User: What is the target, and where does the binder sit on it?

Target sequence: MQYATNGQKIYVKHCQNCHGANGEGLGKLYPPLTDANFLNENRSKLACIVKNGMSGEIKVNNTLFNQQMPGVPELSSVDIAYVLTYVTTYFGDSKTHFKKEEIEDFLKNCK

Starting binder: NERLIRALRGMLEFLEALERRVPNRQLRHFRELFKKTVEKAPGMSREELKEAIREFLEFNRRFFKNRGLPVPEKVLRFRRYLQ

Co-folded model of the target and the binder:
Amino acid sequence: MQYATNGQKIYVKHCQNCHGANGEGLGKLYPPLTDANFLNENRSKLACIVKNGMSGEIKVNNTLFNQQMPGVPELSSVDIAYVLTYVTTYFGDSKTHFKKEEIEDFLKNCK
Amino acid sequence: NERLIRALRGMLEFLEALERRVPNRQLRHFRELFKKTVEKAPGMSREELKEAIREFLEFNRRFFKNRGLPVPEKVLRFRRYLQ
């Protein structure tokens, strides 16, 4: 319960305007967050995407997106664990939480 | 398509004014993307231009709703360009 509540608050504040209340994205600008295969295949990269942003072409729900996403560098590893748990469990199909320690490890490998 | 292009320029001006009053990372990023769209607008099809208008309307709907505010009438008037 606390993970979901905290993750949702972070999502509303930093993500929801662009990605939508249900993770539906926005047109061709912002990809949906409901592609469970994308989330699972890229699990080790999600923390870096949130913290530092991303650029380059990606394919989500068989749609190509090639927009830069800004990072949210002020989020702590705990906050990133909260929001990624929220996104992957509520919009994706994950049944597990992200832990602070694994977020810290993922962030050491950002490019 | 010139009518729709002029509408997009008005939308960009609205976003720029909004960003000055309410600094916000998501708003800034959307405005930056929208500015690039306006720069490309002369080469866009009518449907691409209308899609940009729909994106503008939806982003603003979310932005004001997330703040507990009604969507400004100025924003809602842009809906006429989708007819």

Model: The target is a Sphingobacterium cytochrome c, possibly just one domain of it. The site comprises a helical stretch, Val12 to His19, and loops around Glu24 to Tyr30 and Gln67 to Glu74. The 83-residue minibinder meets it with helices 2 and 3. All structures and outcomes here are computed estimates, and none has been measured.

User: What does F30L+E51K+N66S do to the starting binder?

Model: Binder Phe30 rests against target Leu29 and Tyr30, Glu51 grazes target Gly27, and Asn66 hydrogen-bonds to target Gln16 and Asn17. Computed binding goes down, so the start remains the baseline. Leu30 and Ser66 make only faint contact, and Lys51 has no steady partner. The smaller side chains probably fall short, though no single edit can be blamed.

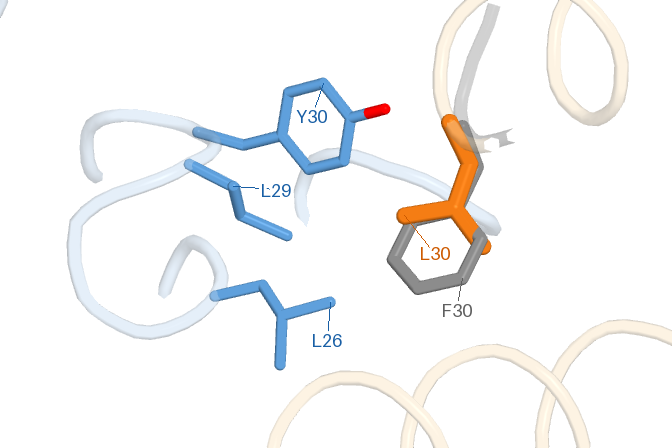
F30L is shown with the old side chain gray, the new one orange, and target Leu26, Leu29 and Tyr30 blue. Each close-up shows one of several predicted models, with close polar atoms joined by dashes; a bond that most other predictions lack is treated as absent in the text.

User: And L33Y?

Model: Leu33, on binder helix 2, touches target Leu29, Tyr30 and Gln67. The edit is predicted to impair binding. Of those partners, tyrosine keeps only Leu29, and binder Glu55 loses its hold on target Lys28 and Leu29. The ring may be too bulky for this spot.

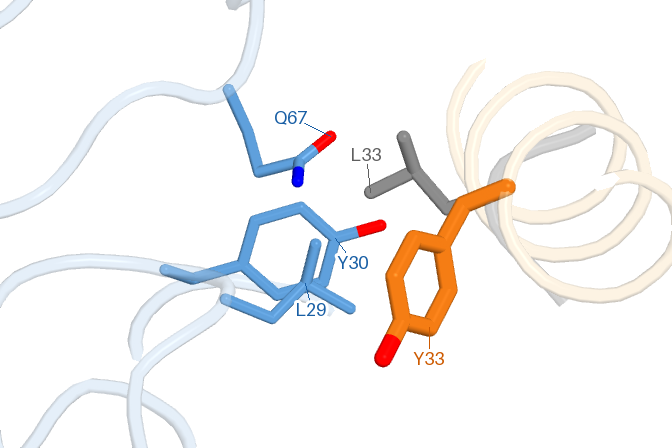
L33Y is shown beside target Leu29, Tyr30 and Gln67.

User: What about Q26I+F59T+R62Y?

Model: Binder Gln26 hydrogen-bonds to the target backbone at Lys13, Asn17 and Cys18, while Phe59 lies against target Asn17 and Leu26. Binder Arg62 bonds to the target backbone at Asn17, Cys18 and Gly25 and forms a salt bridge with target Glu24. The modelled interface deteriorates sharply, leaving no reliable placement. Removing two backbone-bonding side chains is a plausible cause, but the edits are not separated.

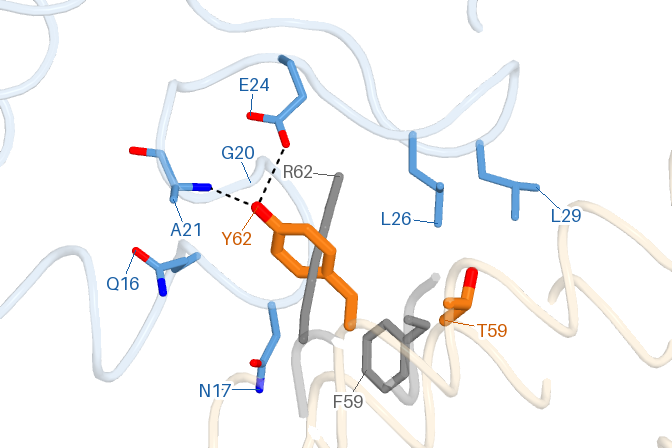
R62Y and F59T are shown near target residues including Asn17, Glu24 and Leu26.

User: How does F59R fare?

Model: This replaces the helix 3 ring that covers target Asn17 and Leu26. It is predicted to destabilize the complex severely, and the binder's position becomes uncertain. A charge probably suits this partly greasy patch poorly.

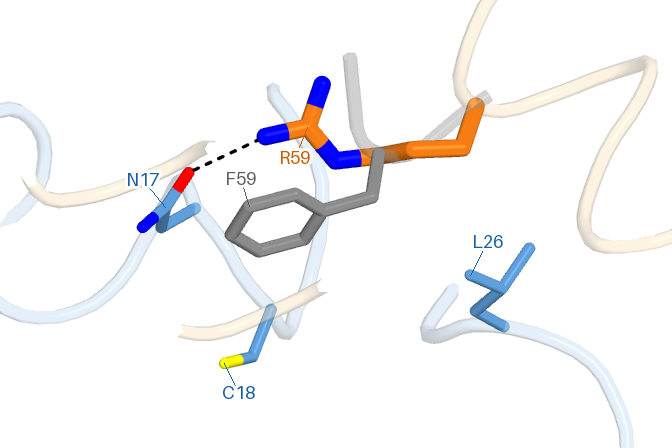
F59R is shown with target Asn17, Cys18 and Leu26.

User: What happens with R25I+Q26W+F30W?

Model: On binder helix 2, Arg25 pairs with target Glu74, Gln26 nestles against the target's helical stretch, and Phe30 meets target Leu29 and Tyr30. Computed binding drops steeply, with no trustworthy arrangement to inspect. Two tryptophans may overcrowd the interface, although each edit's share is unknown.

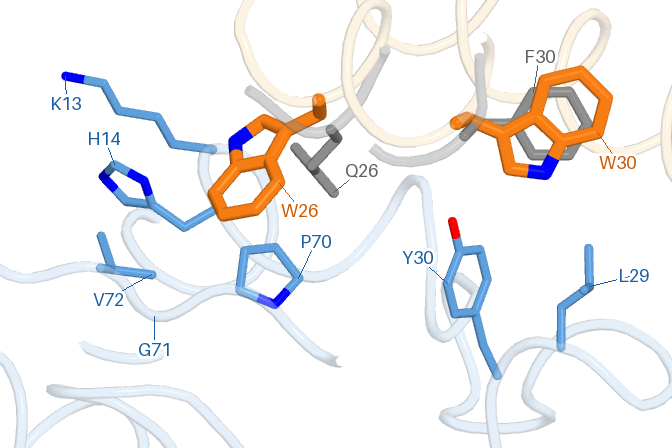
Q26W and F30W are shown with target residues including His14, Leu29, Tyr30 and Pro70.

User: And R67E?

Model: Arg67, on binder helix 3, has no lasting contact with the target. The edit is predicted to stabilize the complex and joins the baseline. Glu67 has no steady partner either, so the contacts do not explain the gain.

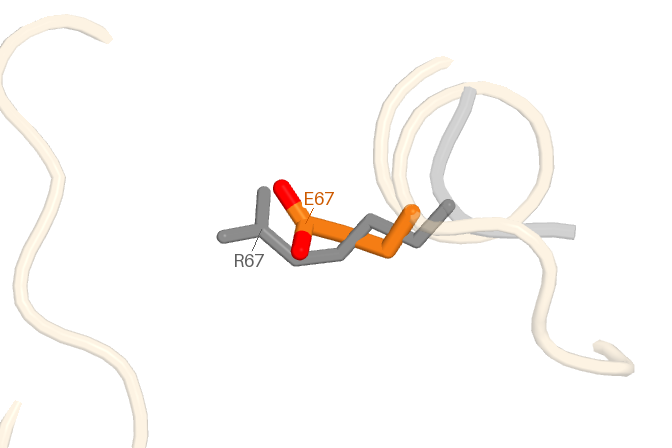
R67E is shown with no target residue close enough to draw.

User: What does Q26R do on that baseline?

Model: Besides making its backbone bonds, binder Gln26 fits against target His14, Cys15, Asn17 and Cys18. Computed binding goes far down. Arginine touches only target His14 and Cys18 and makes none of those bonds, suggesting that it is too long for the niche.

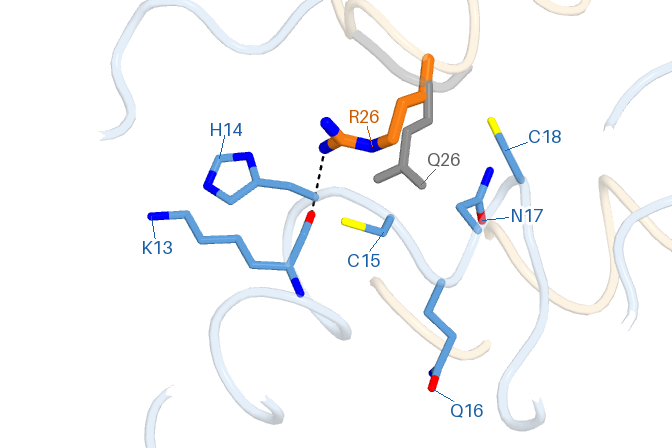
Q26R is shown against target Lys13 through Cys18.

User: How about R25Y?

Model: Binder Arg25 forms the salt bridge to target Glu74. The modelled interface deteriorates. Tyrosine finds no stable contact, and binder Gln26 loses its bond to the target's Cys18 backbone. The ring may fit poorly here and unsettle its neighbour.

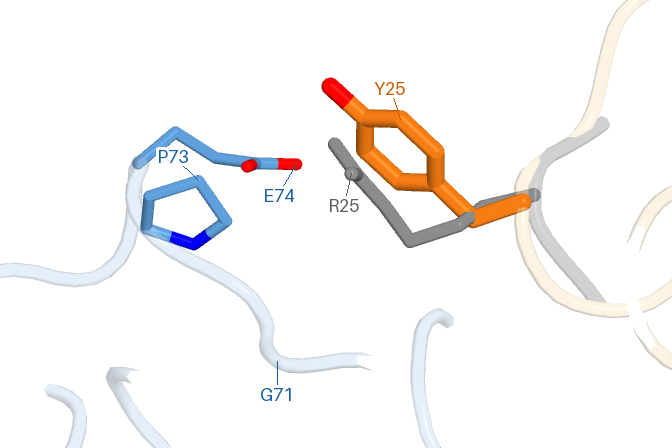
R25Y is shown near target Gly71, Pro73 and Glu74.

User: And F30Y?

Model: In this baseline, binder Phe30 touches target Leu29 and has a backbone hydrogen bond with target Tyr30. The variant is predicted to impair binding. Both contacts survive, but binder Glu55 loses its bond to the target's Lys28 backbone, so the added hydroxyl may shift the fit along this loop.

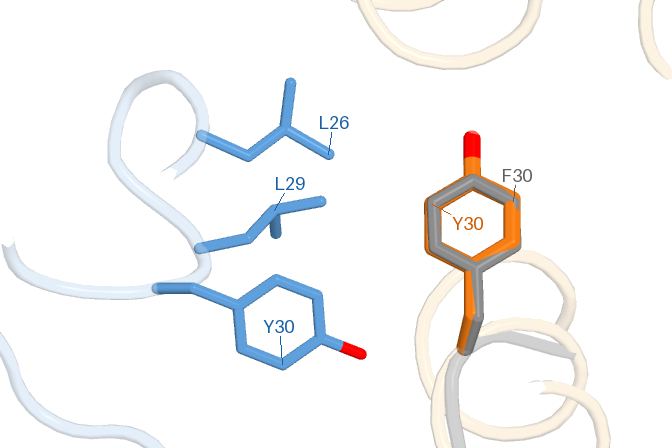
F30Y is shown beside target Leu26, Leu29 and Tyr30.

User: What comes of Q26E+E58Q+F63H?

Model: Binder Gln26 bonds to the target's helical backbone, Glu58 touches target Leu26 near the like-charged Glu24, and Phe63 brushes target Asn17. Together the edits are predicted to destabilize the complex greatly. Yet Glu26 bonds to the target backbone from Cys15 to Cys18, and the other two positions still touch their partners. The contacts offer no clear explanation; burying a charge at 26 could be costly, but that edit is not isolated.

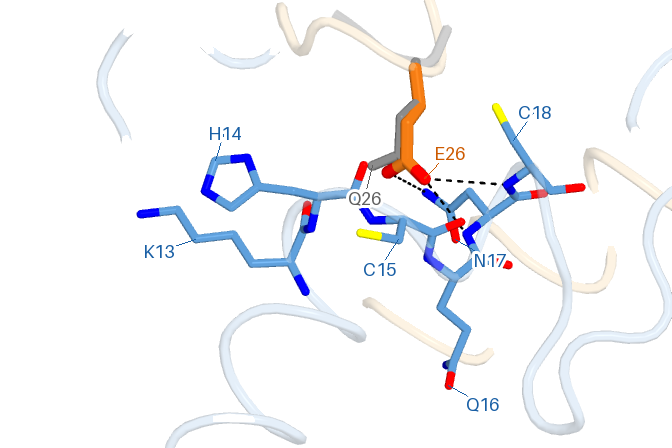
Q26E is shown against target Lys13 through Cys18.

User: What does F59L do?

Model: Binder Phe59 spans target Asn17 and Leu26. Computed binding goes down. Leucine keeps only target Leu26, while binder Gln26 loses its contact with target Cys15 and its bond to Cys18. Hydrophobicity without the ring's reach seems insufficient.

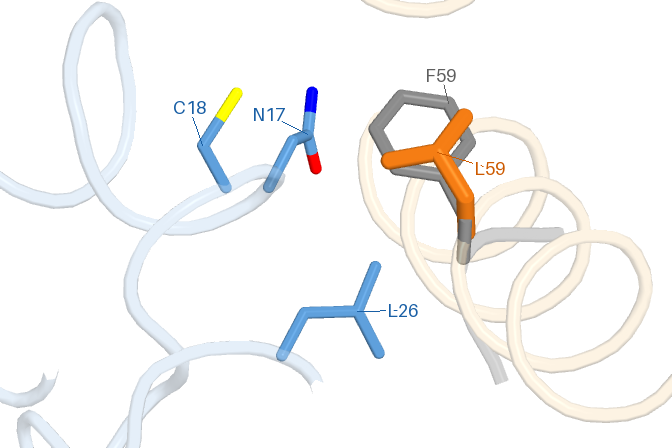
F59L is shown with target Asn17, Cys18 and Leu26.

User: And F59I?

Model: The same ring over target Asn17 and Leu26 is replaced, and the modelled interface deteriorates sharply. Isoleucine also retains only target Leu26. Binder Gln26 loses target His14 and Cys15 and trades its bond to Asn17's backbone for one to the side chain. Isoleucine's branching near the backbone may add to the cost of losing the ring.

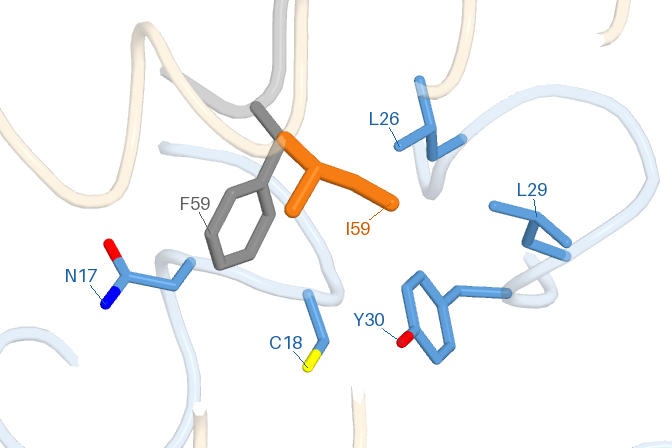
F59I is shown with target Asn17, Cys18, Leu26, Leu29 and Tyr30.

User: What about H29N?

Model: His29, on binder helix 2, touches target Tyr30 and Pro70 and hydrogen-bonds to that tyrosine and the target's Gln68 backbone. The edit is predicted to improve binding and is carried forward. Asparagine keeps both bonds and the Pro70 contact. Binder Phe30 now presses on target Tyr30, and binder Arg25 bonds to the target's Gly71 backbone. The smaller amide probably lets its neighbours settle closer.

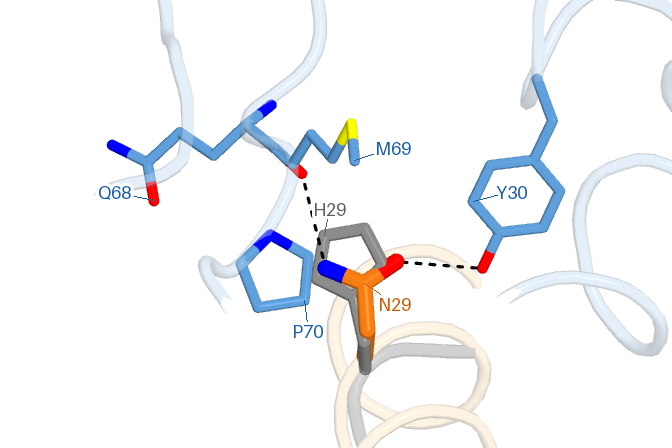
H29N is shown with target Tyr30, Gln68, Met69 and Pro70.

User: How does T37I+R46E+N66T fare?

Model: Binder Thr37, on helix 2, and Arg46, on helix 3, lack steady target contacts, while Asn66 now bonds to the target's Val12 backbone. Computed binding goes up, and all three edits enter the baseline. Ile37 grazes target Leu29, Thr66 hydrogen-bonds to target Asn17, and Glu46 has no regular partner. Either new contact might help, but the credit belongs to the set.

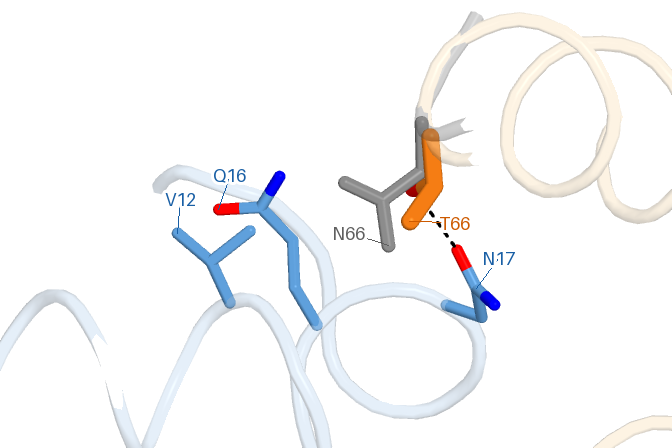
N66T is shown near target Val12, Gln16 and Asn17.

User: And R25T?

Model: Binder Arg25 now lies against target Pro70 and Val72, bonds to the Gly71 backbone and pairs with Glu74. Computed binding is essentially unchanged, so the baseline keeps arginine. Threonine retains only Pro70, while binder Arg62 picks up target Gly20. The salt bridge appears dispensable in this background.

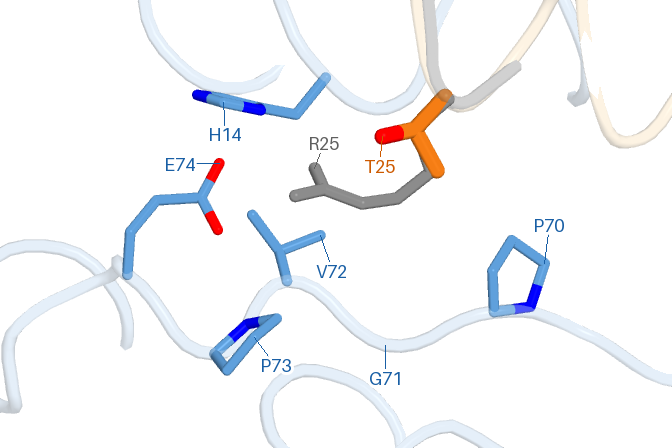
R25T is shown with target His14 and Pro70 through Glu74.

User: What does L33R do?

Model: Binder Leu33 still sits against target Leu29, Tyr30 and Gln67. The edit is predicted to impair binding severely, and no dependable placement emerges. As with tyrosine, a larger, more polar side chain probably suits this mostly hydrophobic patch badly.

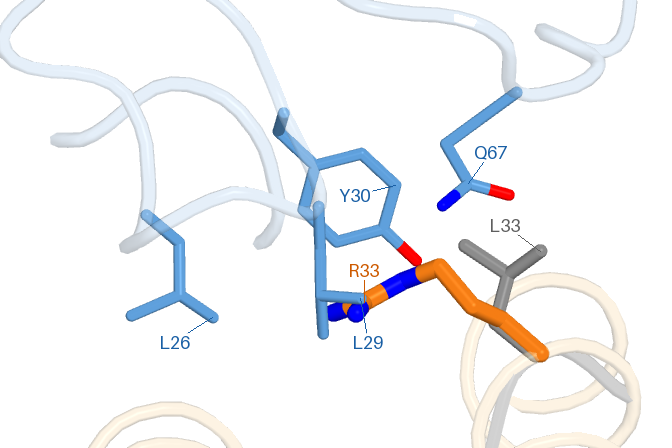
L33R is laid onto the baseline's pose, beside target Leu26, Leu29, Tyr30 and Gln67.

User: Which design comes out best?

Model: The one carrying H29N+T37I+R46E+N66T+R67E. Its interface is confidently modelled, and its computed binding is far above that of the start.

Final binder: NERLIRALRGMLEFLEALERRVPNRQLRNFRELFKKIVEKAPGMSEEELKEAIREFLEFNRRFFKTEGLPVPEKVLRFRRYLQ

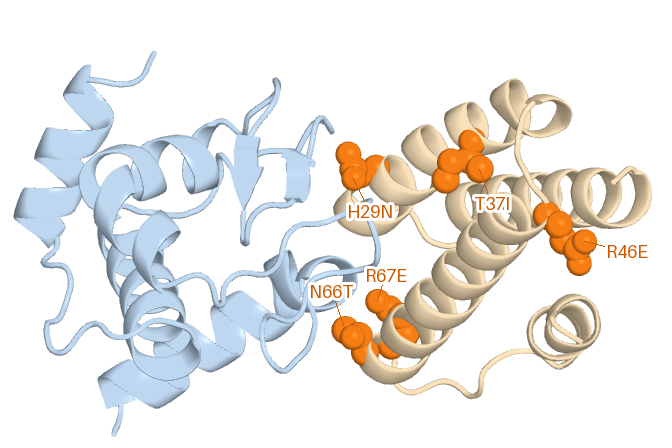
The whole final complex is shown with the target pale blue, the binder pale orange, and side chains that differ from the start as orange spheres.

User: So what does this target want from a binder?

Model: On binder helix 2, the predictions favor neutral amides that reach the target backbone: Gln26 at the helical stretch and Asn29 at Gln68. They also favor nonpolar Phe30 and Leu33 against target Leu29 and Tyr30. Position 25 accepts arginine or threonine.

On helix 3, they favor an aromatic Phe59 spanning target Asn17 and Leu26. Binder Arg62 and Glu55 supply further backbone bonds, though neither is edited alone. Glu67 is favored for unclear reasons, and Thr66 as part of a set with Ile37 and Glu46.

The predictions argue most strongly against arginine at binder positions 26, 33 or 59 and isoleucine at 59. They also disfavor leucine at 59 and tyrosine at 25, 30 or 33.